# Tuning a minibinder against a VapC family toxin

The target is a type II toxin-antitoxin system VapC family toxin from Puniceicoccales.

Target sequence: MGGLRYLLDTSVYSQRLRRKPHPGVVQRWSEAGDASFAISIICEAEVLYGLEKKGTDRLWAEYRGFLQNKLVVLPLDRKVIEIYAKTKAEMQSNGHTVGEFDLLIAVTALANQLTLATLNVRDFSKVPDLQVEDWS

Starting binder: MTSEEKLAIFLRRIGLELFYARVVLGIDNEEDDEEYADYGDEGVVIEFSSAVYDLMWNLQAALVKAKKQGKSKAEMDAIVERYKALILAEIAQ

All structures here are computed, and every effect on binding comes from a calculated interface score rather than an experiment.

## Trial 1: E35F + Y36F + Y39D

What happens when binder loop positions 35 and 36 become phenylalanine and 39 becomes aspartate?

Result: Predicted affinity decreases, and the starting binder remains the working design. Tyr36 lay against target Lys54 and Thr56, whereas Phe36 finds no lasting partner. Asp39 gives up tyrosine's contact with target Arg19 and only grazes Arg58, while position 35 stays marginal. Lost loop packing may be responsible, but no change is isolated.

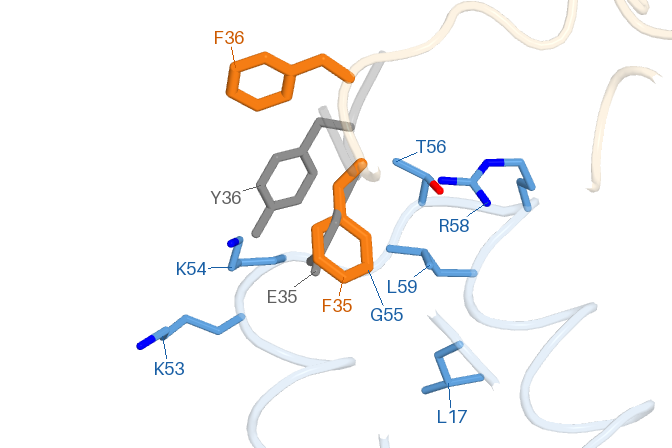
Y36F and E35F near target Lys54, Thr56 and Arg58, with old side chains gray, new ones orange and target residues blue. The close-ups each come from a single predicted structure, whose polar contacts are dashed; the text counts only contacts that most of the models share.

## Trial 2: Y39L

How does leucine compare with tyrosine at binder loop position 39?

Result: The variant is inferior by the score. Leucine rests on target Arg58 instead of Arg19, and binder Leu18 also loses Arg19. New polar contacts elsewhere do not compensate. Since aspartate also left Arg19, a broad ring may be the better match for that arginine's flat end.

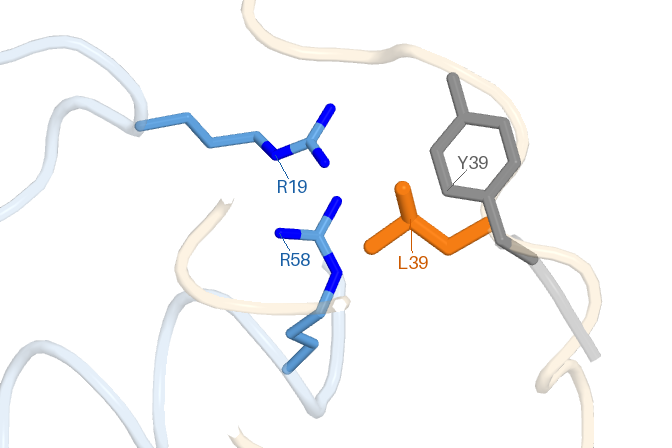
Y39L with target Arg19 and Arg58.

## Trial 3: F19Q + R22K + D54E

What follows from putting glutamine and lysine in the binder's second helix and glutamate in its third?

Result: This is a much poorer predicted binder. Phe19 and Arg22 covered target Lys20, Pro21 and Pro23, but neither replacement holds on. Glu54 trades a salt bridge with target Lys70 for one with Arg16 and lies near the like-charged target Asp34. The binder repositions, and its Ile14 leaves target Glu62 and Phe66. Any of the three changes could contribute.

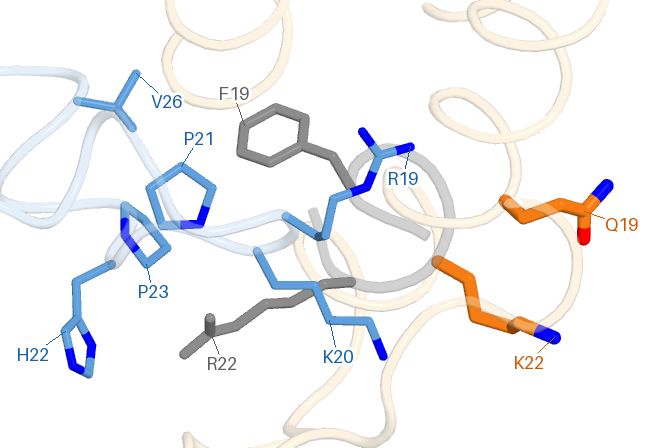
R22K and F19Q beside target Lys20, Pro21 and Pro23.

## Trial 4: R22Y

What does tyrosine do at position 22, in the binder's second helix?

Result: Predicted affinity increases, and R22Y enters the working design. Tyrosine keeps arginine's contacts with target Lys20 and Pro23, though not its hydrogen bond to the Lys20 backbone. A neutral ring plausibly suits proline and removes a positive charge beside lysine. Elsewhere, binder Lys68 gains a hydrogen bond to target Gln27, while binder Leu18 loses contacts.

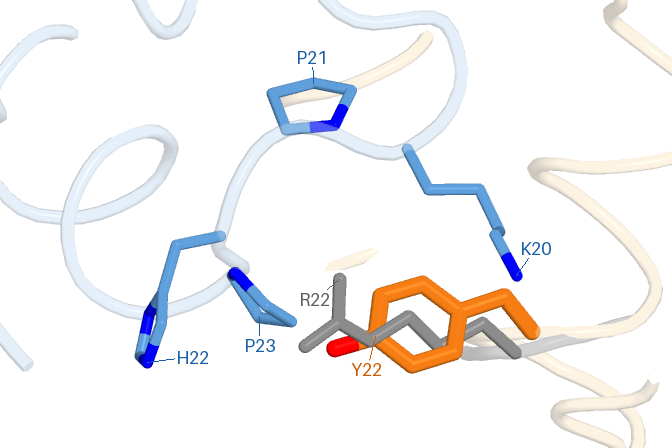
R22Y alongside target Lys20 and Pro23.

## Trial 5: V23G + D28A + E35V

How does the binder respond to glycine at helix position 23, with alanine and valine at loop positions 28 and 35?

Result: It comes out far behind in the prediction. Ala28 cannot form aspartate's salt bridge with target Lys20, and faint contacts at 23 and 35 vanish. The binder settles differently, with its Ile14 off target Glu62 and Phe66. The missing bridge may matter, as may glycine's tendency to loosen helices.

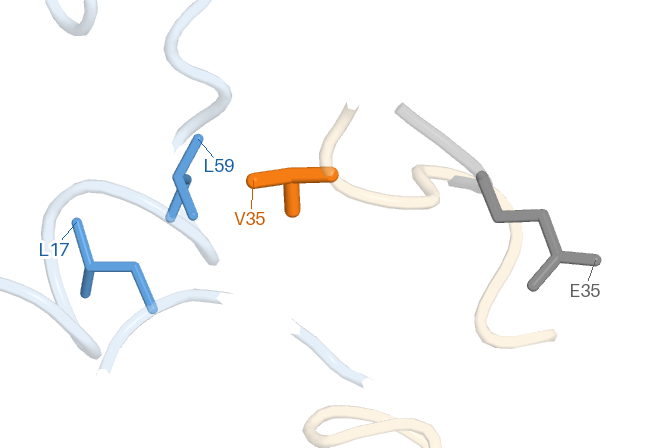
E35V near target Leu17 and Leu59, with the old binder overlaid on the new pose.

## Trial 6: R13H + F19W + D32G

What is the effect of histidine and tryptophan in the binder's first and second helices, plus glycine in its loop?

Result: The combination is superior by the score, and all three changes are carried forward. Phe19 lay only on target Pro21, whereas the larger Trp19 spans Lys20, Pro21, Pro23 and Val26. His13 meets target Arg58, replacing a backbone hydrogen bond to Arg19, and position 32 remains peripheral. Binder Tyr36 also gains target Gly50 and Leu51. Tryptophan's wider nonpolar coverage is an appealing explanation, but it is not tested alone.

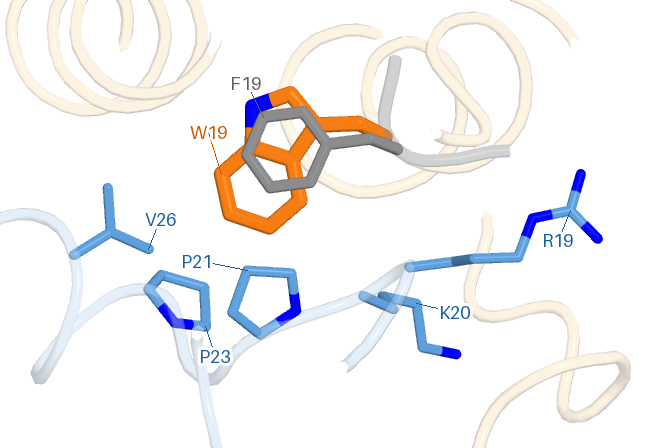
F19W with target Lys20, Pro21, Pro23 and Val26.

## Trial 7: E35P

How does proline fare at binder loop position 35?

Result: Predicted affinity is essentially unchanged, so Glu35 stays. Glutamate only brushes target Ser14 and Arg18, while proline sits firmly against both. The closer fit may be offset by losing a negative charge near arginine.

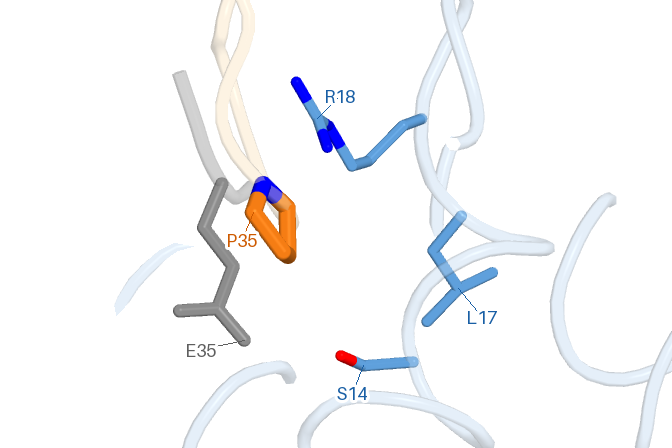
E35P next to target Ser14 and Arg18.

## Trial 8: E35A + E42Q + Y53L

What comes of alanine and glutamine in the binder's loop, together with leucine in its third helix?

Result: Predicted affinity decreases sharply. Tyr53 stretched across target Glu62, Gly65 and Phe66, but leucine reaches only Phe66, and binder Ile14 loses its hold on the same patch. The two loop positions had little or no contact to lose. This points toward the missing ring, although the loop changes also remove two negative charges.

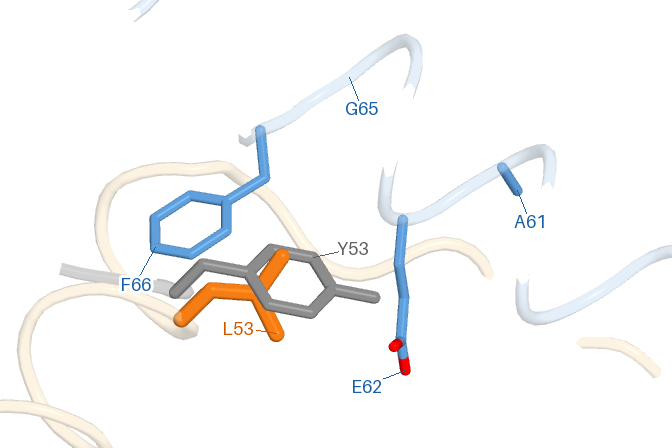
Y53L facing target Glu62, Gly65 and Phe66.

## Trial 9: Q60M

What does methionine do at position 60, in the binder's third helix?

Result: The two designs are about level by the score, and Gln60 is retained. Glutamine skims target Arg19, Pro21 and Val26, while the nonpolar methionine settles on Pro21. Binder Trp19 and Trp57 already cover that proline, so further contact may add little.

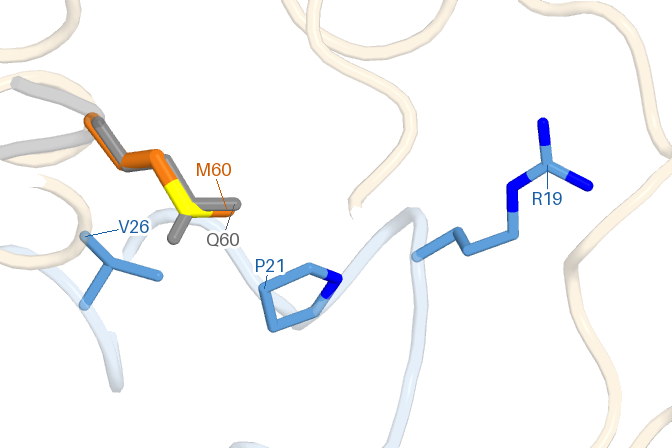
Q60M near target Arg19, Pro21 and Val26.

## Trial 10: E34A

What happens when binder loop residue Glu34 is trimmed to alanine?

Result: The prediction hardly moves, and the change is not kept. Both side chains only graze target Arg18, suggesting that this glutamate contributes little despite the opposite charge nearby.

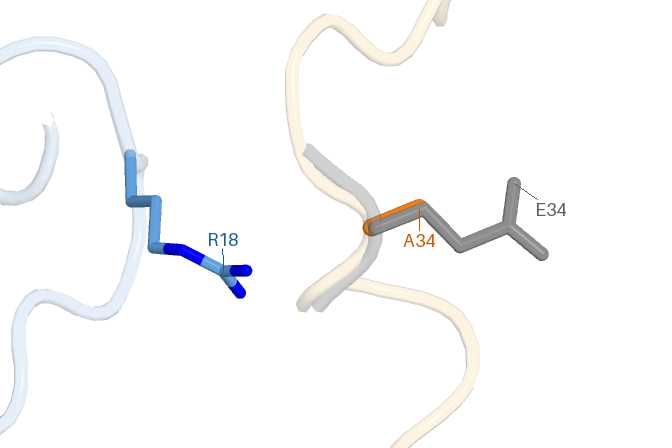
E34A beside target Arg18.

## Trial 11: L18M + D28V + Y53H

How do methionine and histidine in the binder's helices combine with valine in its loop?

Result: The variant is far inferior by the score. Met18 preserves leucine's contact with target Lys20, but Val28 forfeits the salt bridge to it. The smaller ring of His53 keeps target Glu62 and Phe66 yet misses Gly65, and binder Ile14 again lets go. Positions 28 and 53 are both suspects.

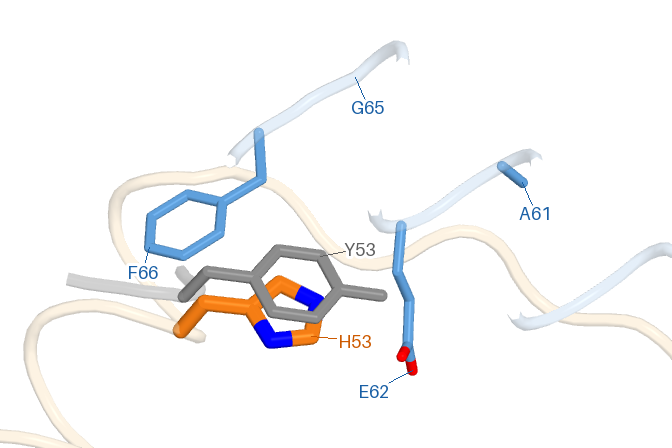
Y53H with target Glu62, Gly65 and Phe66.

## Trial 12: E30D

What is the effect of a shorter acid at binder loop position 30?

Result: Predicted affinity holds steady, and Glu30 remains. Its fleeting contact with target Lys20 disappears with aspartate. The charge is preserved, and that contact was probably too slight to matter.

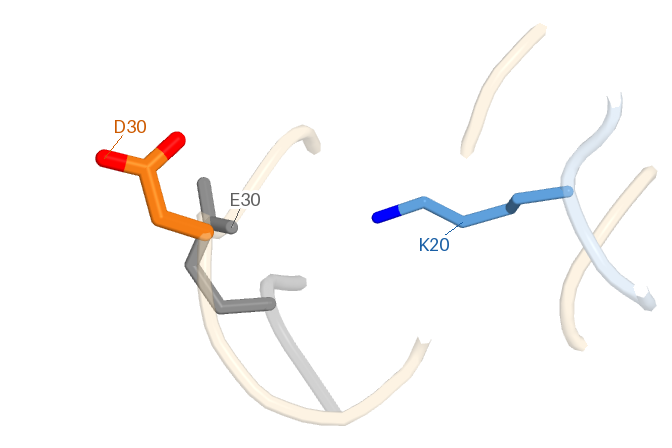
E30D near target Lys20.

## Trial 13: E42L + V45D + S50H

What follows from leucine and aspartate in the binder's loop, with histidine in its third helix?

Result: The design comes out behind in the prediction. Ser50 made only light contact, whereas His50 hydrogen-bonds to the target backbone at Arg64, Gly65 and Gln68. However, Asp45 loses valine's contacts with target Asp57 and Arg58, perhaps repelled by the former, and binder Tyr36 leaves target Gly50 and Leu51. Position 42 stays unengaged. The loop's losses may outweigh the new bonds.

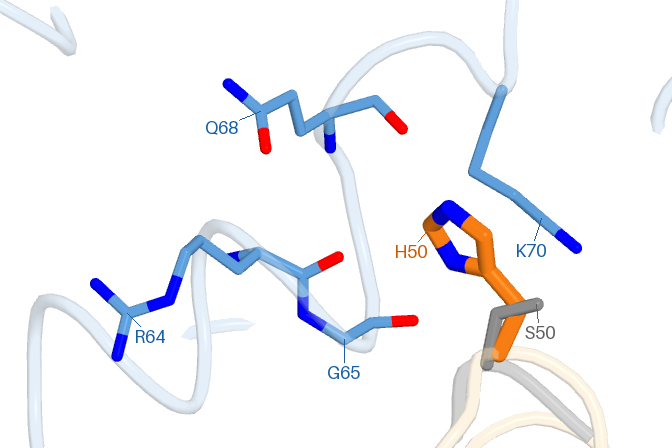
S50H with target Arg64, Gly65, Gln68 and Lys70.

## Trial 14: E35R

What does reversing the charge at binder loop position 35 do?

Result: It yields a poorer predicted binder. Arg35 presses against target Arg18, which glutamate only brushed, and binder Tyr36 loses target Leu51. Since neutral proline was tolerated, the likely trouble is a bulky positive group beside another arginine.

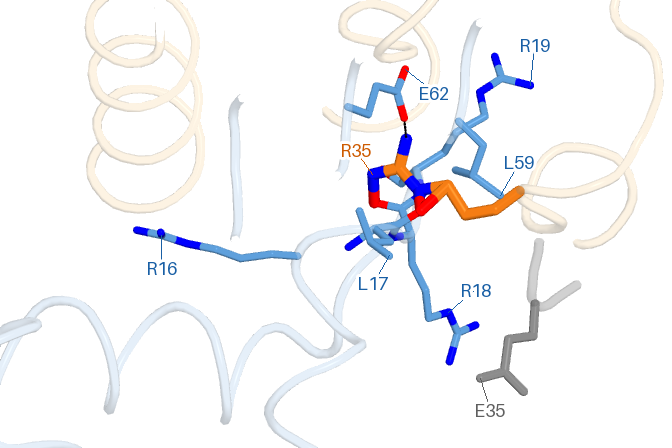
E35R near target Arg16, Arg18 and Arg19, with the old binder overlaid on the new pose.

## Trial 15: V45A

How does alanine compare with valine at binder loop position 45?

Result: Predicted affinity decreases. Valine nestles against target Asp57 and Arg58, while alanine appears too short to reach them. This single change supports a role for nonpolar bulk here, consistent with the contacts Asp45 lost in trial 13.

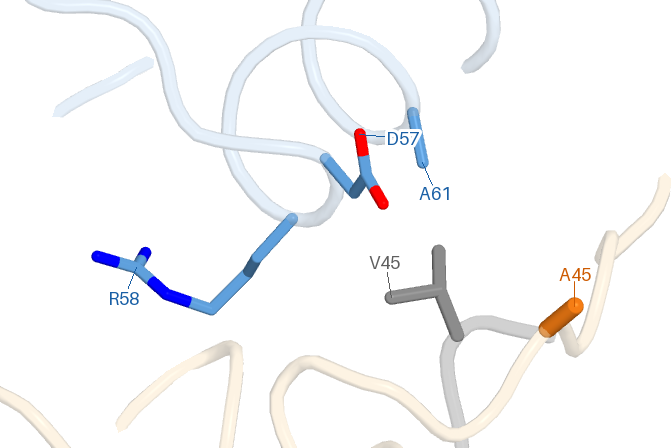
V45A beside target Asp57 and Arg58.

## Trial 16: L18M

What does methionine do on its own at position 18, in the binder's second helix?

Result: Neither design comes out ahead in the prediction, so Leu18 stays. Methionine keeps target Lys20 and adds Arg19, to no evident benefit. This suggests that the drop in trial 11 came from D28V, Y53H or both.

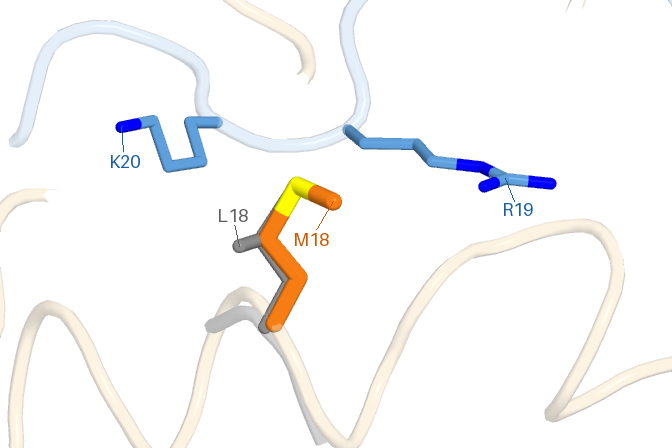
L18M against target Arg19 and Lys20.

## Trial 17: Y36W

How does tryptophan fare at binder loop position 36?

Result: It is a comparable predicted binder and is not adopted. Tryptophan retains tyrosine's contacts with target Gly50, Leu51 and Lys54 and adds Leu17 and Val47. The contacts do not explain why this wider coverage brings no gain.

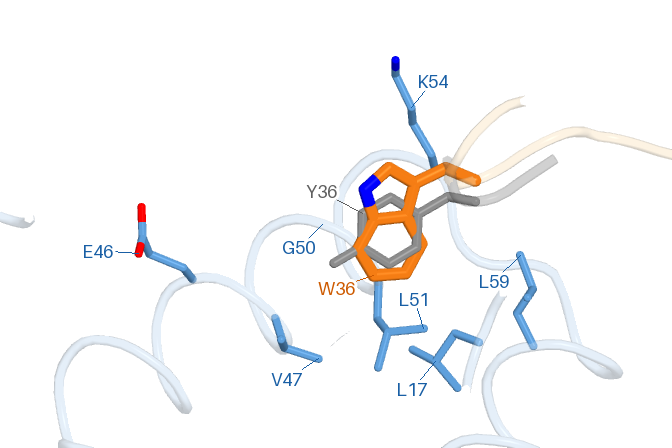
Y36W among target Leu17, Val47, Gly50, Leu51 and Lys54.

## The final design

The best design comes from trial 6 and carries R13H + F19W + R22Y + D32G. It is far superior to the starting binder by the score, and its interface is predicted with confidence.

Final binder: MTSEEKLAIFLRHIGLELWYAYVVLGIDNEEGDEEYADYGDEGVVIEFSSAVYDLMWNLQAALVKAKKQGKSKAEMDAIVERYKALILAEIAQ

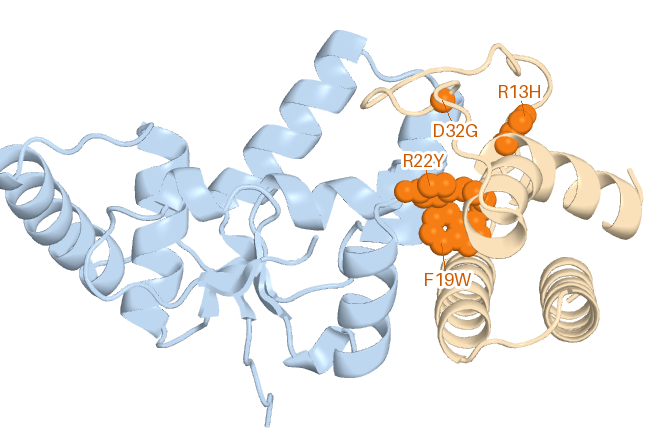
The final complex, with the target pale blue, the binder pale orange and side chains that differ from the start as orange spheres.

## What this target wants from a binder

The predictions favor aromatic cover over the target surface formed by Lys20, Pro21, Pro23 and Val26. Binder Trp19 and Tyr22 supply it, though only Tyr22 is shown to help by itself. Binder Trp57, never varied, extends this cover to target Trp29 and Phe66.

Around target Glu62, Gly65 and Phe66, they favor keeping binder Tyr53 and Ile14. The evidence is indirect, but Ile14 loses this patch in every large predicted drop.

In the binder's loop, the favored side chains are tyrosine at 39 against target Arg19, valine at 45 against Asp57 and Arg58, and tyrosine or tryptophan at 36 against Gly50, Leu51 and Lys54. Binder Asp28, Asp33, Glu47 and Asp54 form salt bridges with target Lys20, Arg18, Arg64 and Lys70, respectively, although none is tested alone.

The predictions argue against arginine at binder position 35, leucine at 39 and alanine at 45, and less directly against removing the acid at 28 or shrinking the ring at 53. Extra contact is not enough in itself, since E35P, Q60M, L18M and Y36W each add some without improving predicted affinity.